Changes to a minibinder against a GatB/YqeY domain-containing protein

The target is a GatB/YqeY domain-containing protein, possibly a single domain of it.

Target sequence: MIIEKMKQDQLAFRKSGDKEKAATLTFLLGKLSQDKNSTDEDAIALIKSTVKSTRASLEGHEAQLKQYEEEIAFMESYLPAQLSEEEIRDFLDTAVQNGDKITMSFMGKINMVAKAAGKTVDNQLAKTILQAYLI

Starting binder sequence: QSPELMARGREALAALRRNPGDKAARRRAREVARDIIEDQAEAKKKGEPSIALLLIVLLIAEVLAEEEEEEEEEEHHHH

Folding the sequences together gives this model.
């Protein structure tokens, strides 16, 4: 679904003359095509890592800040909505209310439920929040 | 989000956990899980899915799967 949308949008941006967005999608789709069996999860991981690398490159390149921020926002527009901190806390509070002890295995449960809800997870954020429930 | 569905889900999960092999508890838990899944399909279309309700479904499914490995099921039985 994500990869198909990216392919459709790449063609549309080429036709409309949006060369920057087309080039961004060409880069991402080129990386994904290195593996014939790329999935939407592979696309999500690539986008997240590319955003992280782009942000790291902003240090020392402040004159290009707006361009990099626009590129990041465009790439992020393909990601599913992310679980908020409040949603993660509500998830864990619900588990505690149902008598569960919170363990690190709940990282898997958070990701399974997020996928069912059509959302993605910032696993570093979720892990940080979950660790507070272990105590 | 539906407070009634949440209450029904919690009650069904608790009953199932107390006696995982009870066929009536299992049937009620499957029914509530189905009702939550249907409710959440509509909520997802509106952009308002409930993570808490989906967790209840996941927990019910885990208990049901554990018992399914230990019991014969009528799903393969035909008269």

Every structure here, and every judgment of how a change affects binding, comes from computation rather than measurement.

Q: The starting binder is the first parent sequence, the best design so far on which each step builds. What do R10L and R17H do in its first helix?

A: Predicted binding is far weaker, and the changes are dropped. Binder R10 hydrogen-bonds to target Q97, while binder R17 hydrogen-bonds to the backbone of target N98 and forms a salt bridge with D100. The variant cannot be placed reliably. Leucine has no polar group and histidine is shorter and mostly uncharged, so either could be responsible.

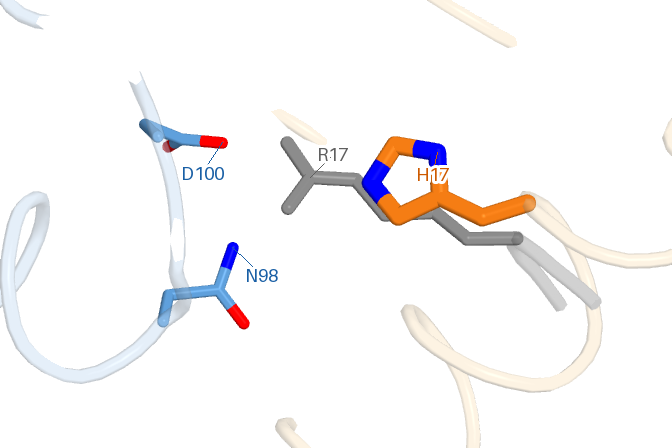
R17H near target N98 and D100, with the old side chain gray, the new one orange and target residues blue. Only one of the repeated predictions is pictured each time, with dashes for its possible hydrogen bonds; some don't hold up in repeat predictions, and the text doesn't count them.

Q: What happens with L59H, in the binder's third helix?

A: Computed binding goes down sharply, so the parent sequence stays. Binder L59 only grazes target D100, yet with histidine there is no dependable model of the complex. That faint contact does not explain so large a loss.

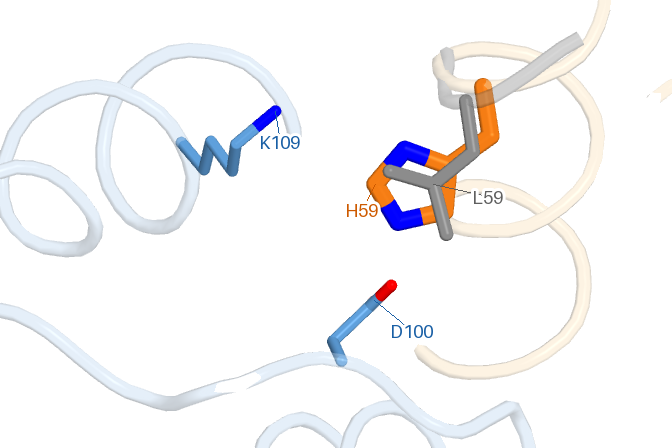
L59H with target D100 and K109.

Q: And L59F, at the same position?

A: It is predicted to be strongly deleterious and is discarded. Phenylalanine is nonpolar like leucine, but the binder's placement again becomes uncertain. Both substitutes carry rigid rings, which may fit this spot poorly.

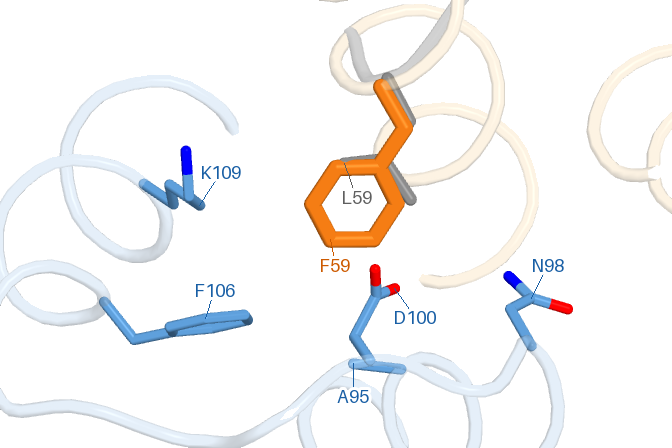
L59F among target A95, N98, D100, F106 and K109.

Q: How do L54W and L55F fare together in the third helix?

A: By the model, this variant is far less likely to bind, and it is set aside. Binder L54 rests against target V113, A116 and A117, and binder L55 against target F91, T94 and A95. Large aromatic groups may overfill this mostly nonpolar surface, though no trustworthy structure emerges to show which change matters.

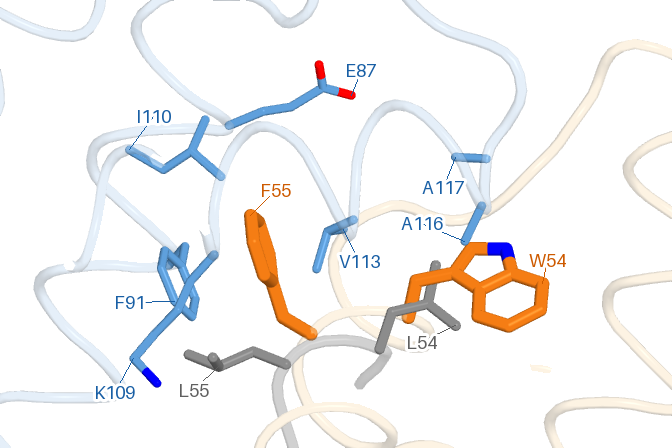
L54W and L55F with target residues including F91, V113, A116 and A117.

Q: What is the effect of E62V, farther along that helix?

A: Predicted binding is much weaker, and glutamate stays. Binder E62 forms a salt bridge with target K109, whereas the valine variant finds no clear binding position. Valine lacks the charge and reach of glutamate and is less suited to a helix, any of which could contribute.

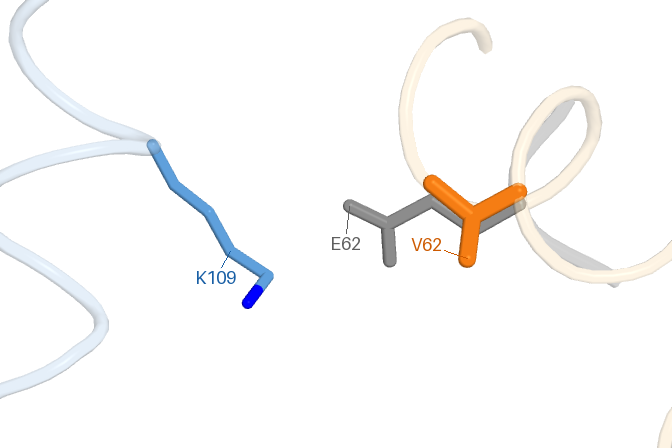
E62V beside target K109.

Q: What does P49A do in the loop before the binder's third helix?

A: The change is predicted to be neutral, so the parent sequence is retained. Alanine touches target A117 as proline does, and binder L59 settles against target D100. The proline ring appears unnecessary for this loop contact.

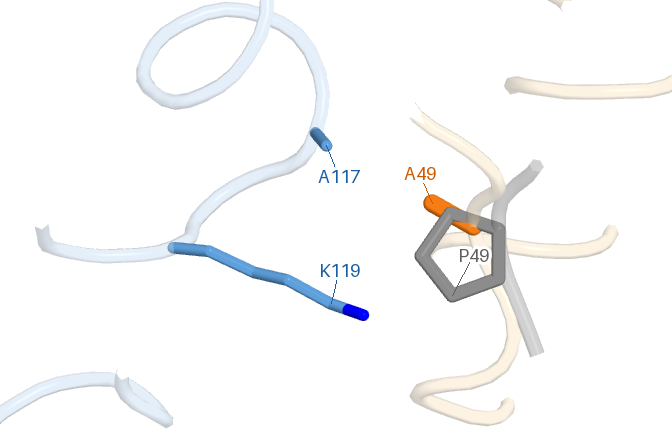
P49A with target A117 and K119.

Q: What follows from R10Y in the first helix together with K44R in the second?

A: Computed binding goes down, and neither change is kept. In the parent sequence, R10 hydrogen-bonds to target Q97, and K44 hydrogen-bonds to the backbone of target A116 while leaning on A117. The variant's contacts are uncertain. Both replacements can donate hydrogen bonds, so the difficulty may lie in the shape or reach of either.

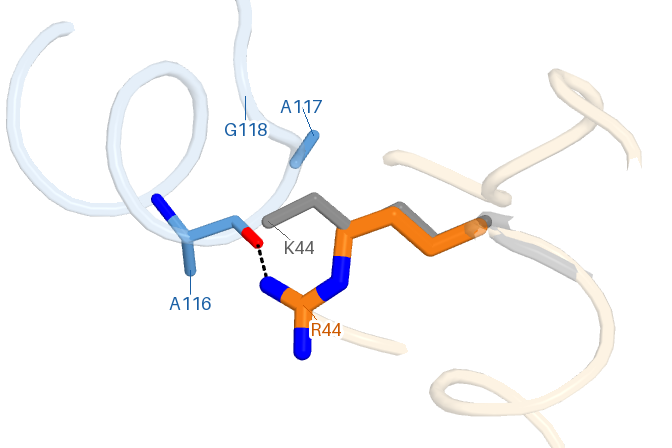
K44R with target A116, A117 and G118.

Q: How does the binder respond to L54M and L55Q?

A: The pair is predicted to be highly deleterious and is rejected. The leucines cover the target surface around V113 and F91, and without them no reliable complex is modelled. Methionine is more flexible, and glutamine brings a polar amide that may be costly to bury, but their effects cannot be separated.

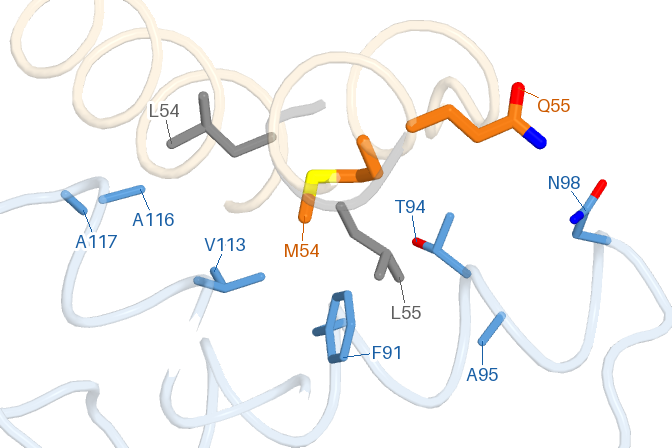
L54M and L55Q with target residues including F91, T94, A95, V113 and A116.

Q: What about L58K, in the third helix?

A: Predicted binding falls steeply, so the change is dropped. Binder L58 lies against target K109 and V113. Lysine would put a positive charge next to another lysine and a nonpolar valine, a plausible reason why the variant has no well-defined placement.

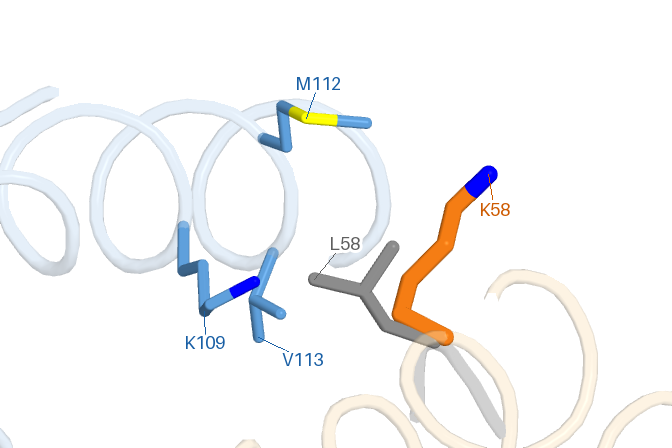
L58K, overlaid on the parent sequence's pose, with target K109, M112 and V113.

Q: What comes of combining R17K and E62S?

A: The model makes this variant much less likely to bind, and the parent sequence stands. Lysine keeps the charge of binder R17 but may not engage target N98 and D100 together, while serine cannot replace the salt bridge from binder E62 to target K109. With the complex unresolved, either explanation remains open.

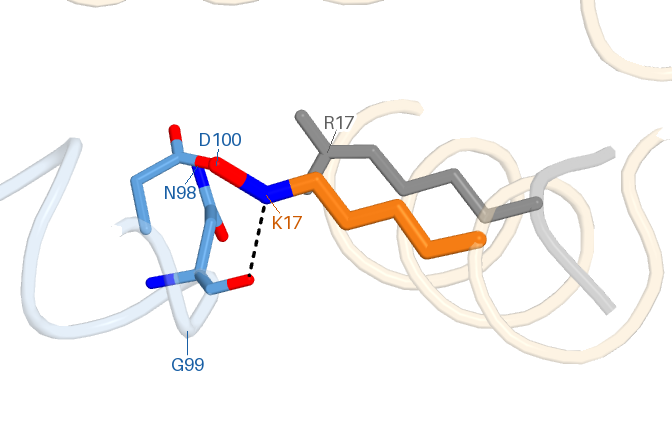
R17K with target N98, G99 and D100.

Q: What do R26Q in the second helix and L55A in the third do?

A: Predicted binding is far stronger, and both changes enter the parent sequence. Binder position 26 has no consistent target contact before or after. Binder A55 still meets target F91 and T94 but no longer reaches A95. Elsewhere, binder E62 gains packing against target K109, binder A52 eases off target T94, and binder L54 and L58 lose target V113. A smaller side chain may let the helix seat differently, though R26Q could also contribute indirectly.

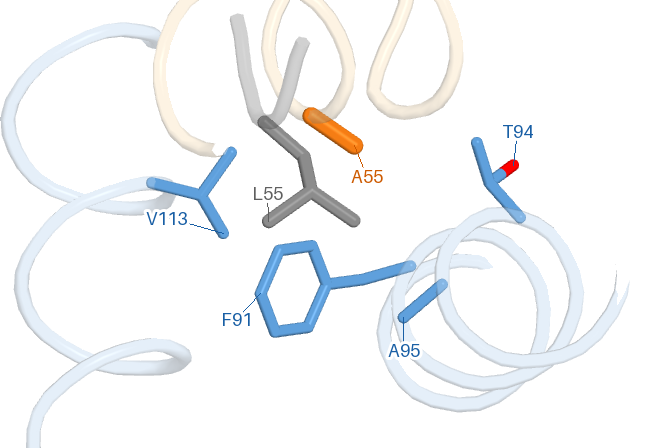
L55A with target F91, T94, A95 and V113.

Q: On this parent sequence, how do K44Q and L59I fare?

A: Together they are predicted to be deleterious and are not kept. Binder Q44 still touches target A117 but loses lysine's hydrogen bond to the A116 backbone. Binder I59 sits against target A95, which leucine only brushes, and binder R17 gains a hydrogen bond to the backbone of target G99. The lost bond may outweigh these gains, or isoleucine may suit the helix less well.

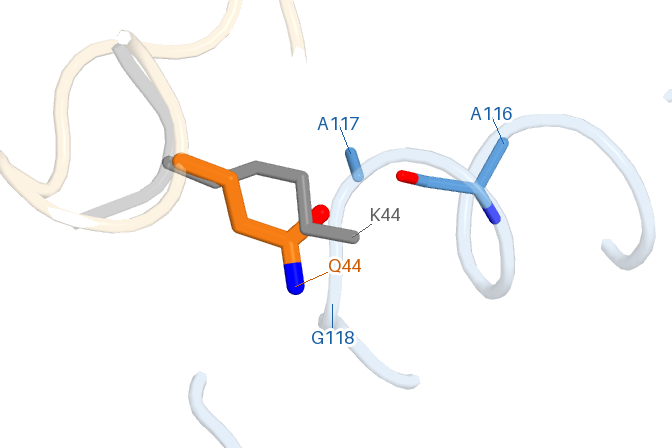
K44Q with target A116, A117 and G118.

Q: What is the result of I56M, in the third helix?

A: Computed binding is essentially unchanged, and isoleucine stays. Either side chain lies against target T94, suggesting that this contact accepts more than one nonpolar shape.

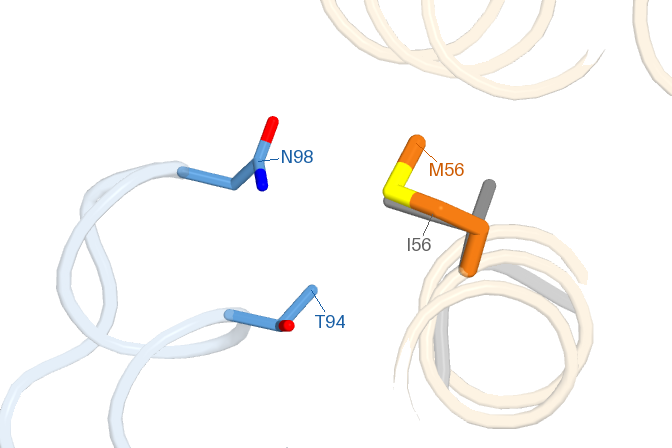
I56M with target T94 and N98.

Q: What happens when R17Y is paired with I51G?

A: Computed binding drops a long way, and both are discarded. Binder I51, early in the third helix, nestles among target L83, E87, D90, F91 and V113. Glycine removes that side chain and tends to loosen helices, while tyrosine cannot reproduce the salt bridge from binder R17 to target D100. Either could explain why no convincing complex appears.

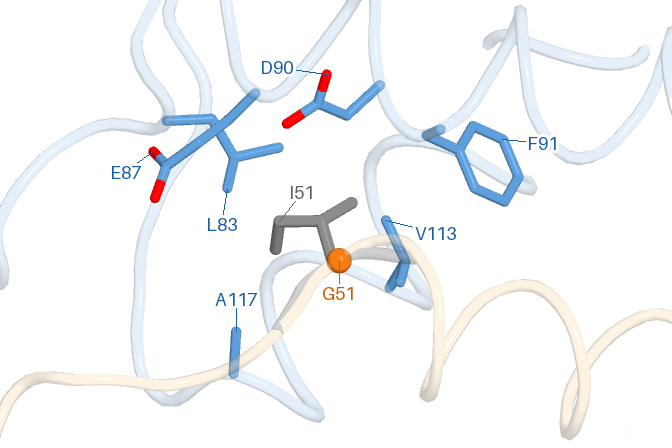
I51G, overlaid on the parent sequence's pose, with target residues including L83, E87, D90, F91 and V113.

Q: And I51H with E62W?

A: This step is predicted to be strongly deleterious, leaving the parent sequence as it is. Histidine puts a polar ring where binder I51 meets target F91 and its neighbours, and tryptophan puts uncharged bulk where binder E62 pairs with target K109. Both are plausible mismatches, but the variant's position is too uncertain to tell.

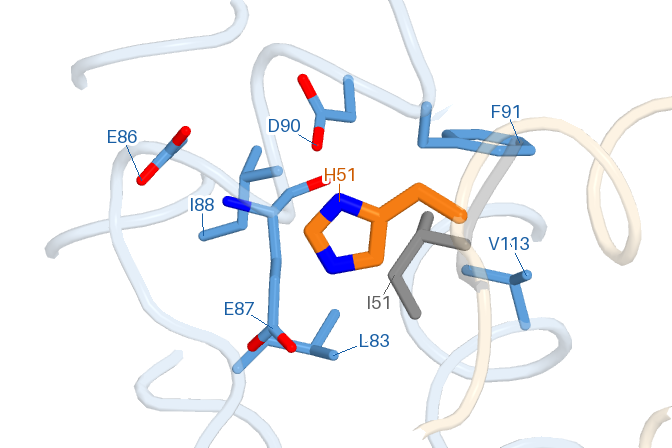
I51H, overlaid on the parent sequence's pose, with target residues including L83, E87, D90 and F91.

Q: What does L58V do?

A: Computed binding goes up, and V58 joins the parent sequence. Valine keeps leucine's contacts with target F91, K109 and M112 and adds V113. Meanwhile, binder I51 loses target L83 and V113, and binder I56 loses target T94. Taken with L58K, this suggests that the site prefers a compact, nonpolar side chain.

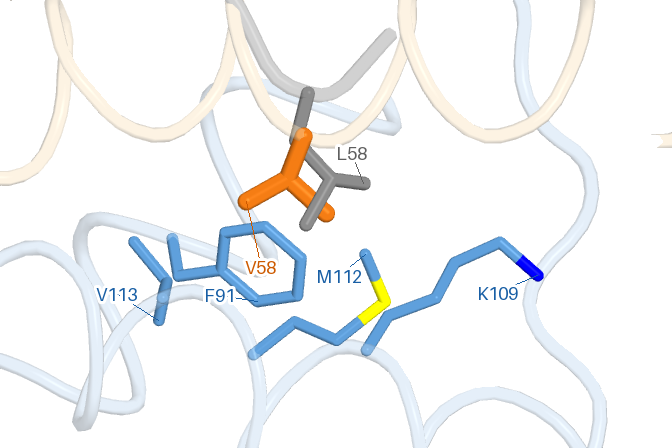
L58V with target F91, K109, M112 and V113.

Q: What if V58L is combined with A61L, a helical turn away?

A: Predicted binding is weaker, so V58 and A61 remain. Binder L58 gives up target V113, and binder position 61 makes no lasting target contact as either residue. Binder I56 regains target T94 and binder E62 forms its salt bridge with target K109, apparently without compensating. The result fits a preference for valine at 58, although A61L is not tested alone.

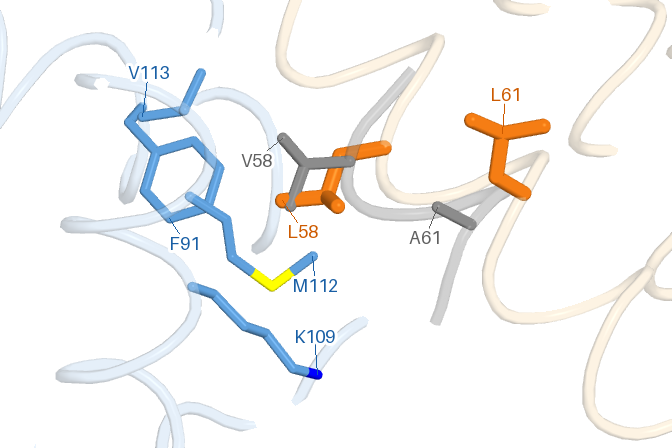
V58L and A61L with target F91, K109, M112 and V113.

Q: How does A52V fare, near the start of the third helix?

A: By the model, the variant is less likely to bind, and alanine is retained. Binder A52 skims target T94, and valine only brushes D90 and T94, while binder P49 loses contact with target K119. The branched side chain may disturb the helix or adjoining loop while adding little packing.

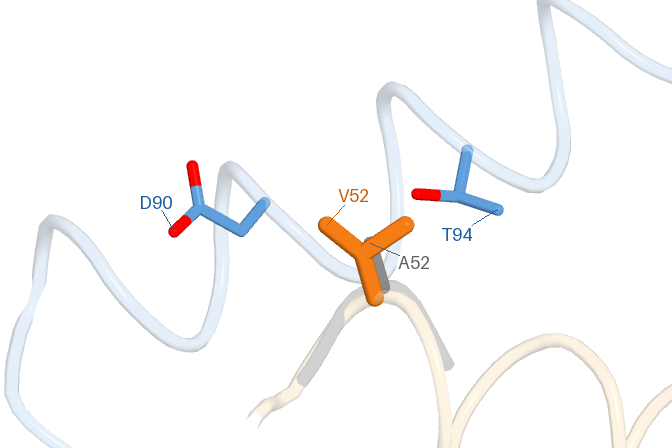
A52V with target D90 and T94.

Q: What do Q1S, at the binder's N-terminus, and P49A do together?

A: They are predicted to be beneficial, and both are carried forward. Binder position 1 has no persistent target contact either way. Binder A49 keeps target A117 but loses proline's contact with K119. The backbone of binder G47 now hydrogen-bonds to target K119, and binder K44 gains packing against target A116. Removing proline may let the loop adjust, but P49A alone is neutral in the starting binder, so the gain could depend on Q1S or the intervening changes.

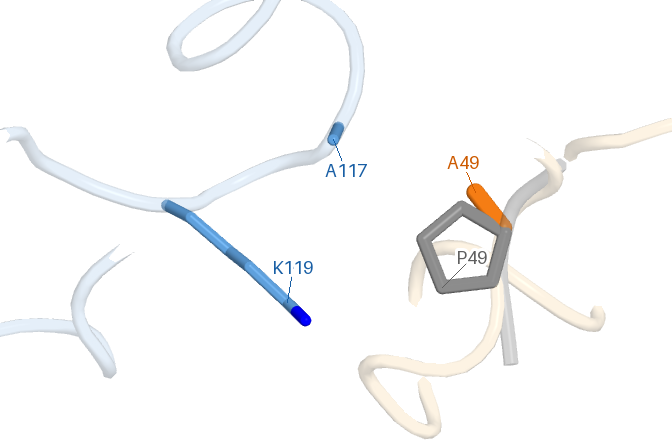
P49A with target A117 and K119.

The best design overall carries Q1S, R26Q, P49A, L55A and L58V. Its predicted binding is far stronger than the starting binder's, and its interface is modelled with confidence.

Final binder sequence: SSPELMARGREALAALRRNPGDKAAQRRAREVARDIIEDQAEAKKKGEASIALLAIVVLIAEVLAEEEEEEEEEEHHHH

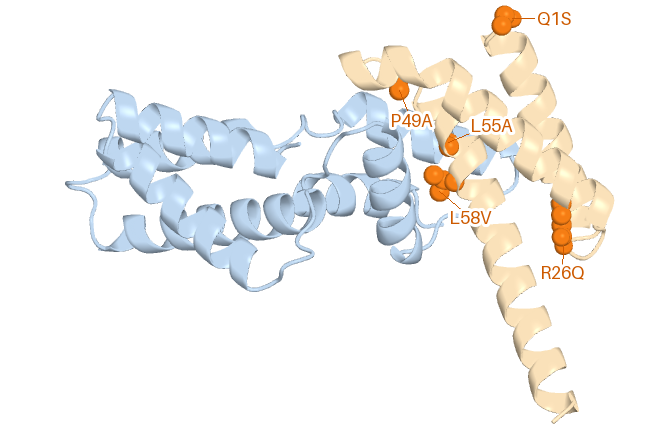
The whole final complex, with the target pale blue, the binder pale orange and side chains that differ from the start as orange spheres.

Q: What does this target want from a binder?

A: The predictions favor a helix presenting small to medium nonpolar side chains. Binder I51 meets target E87, D90 and F91, binder L54 meets target A116 and A117, and binder L59 meets target A95. At the centre, compact residues do best: alanine at binder position 55 against target F91 and T94, and valine at 58 against target F91, K109, M112 and V113. The valine's predicted benefit is isolated, whereas the alanine's is seen only alongside R26Q.

Around this patch, the predictions favor keeping long polar side chains: binder R10 for target Q97, binder R17 for target N98 and D100, and binder K44 for the backbone of target A116. Glutamate is favored at binder position 62 beside target K109, although the final model shows packing there rather than a salt bridge. Alanine is accepted at binder position 49, in a loop whose backbone reaches target K119.

The predictions argue against rings at binder position 59, lysine at 58, and valine at 52 or 62. On the less direct evidence of paired changes, they also disfavor aromatic bulk at 54 and 55, glutamine at 55, glycine or histidine at 51, and the replacements tried for R10, R17 and K44.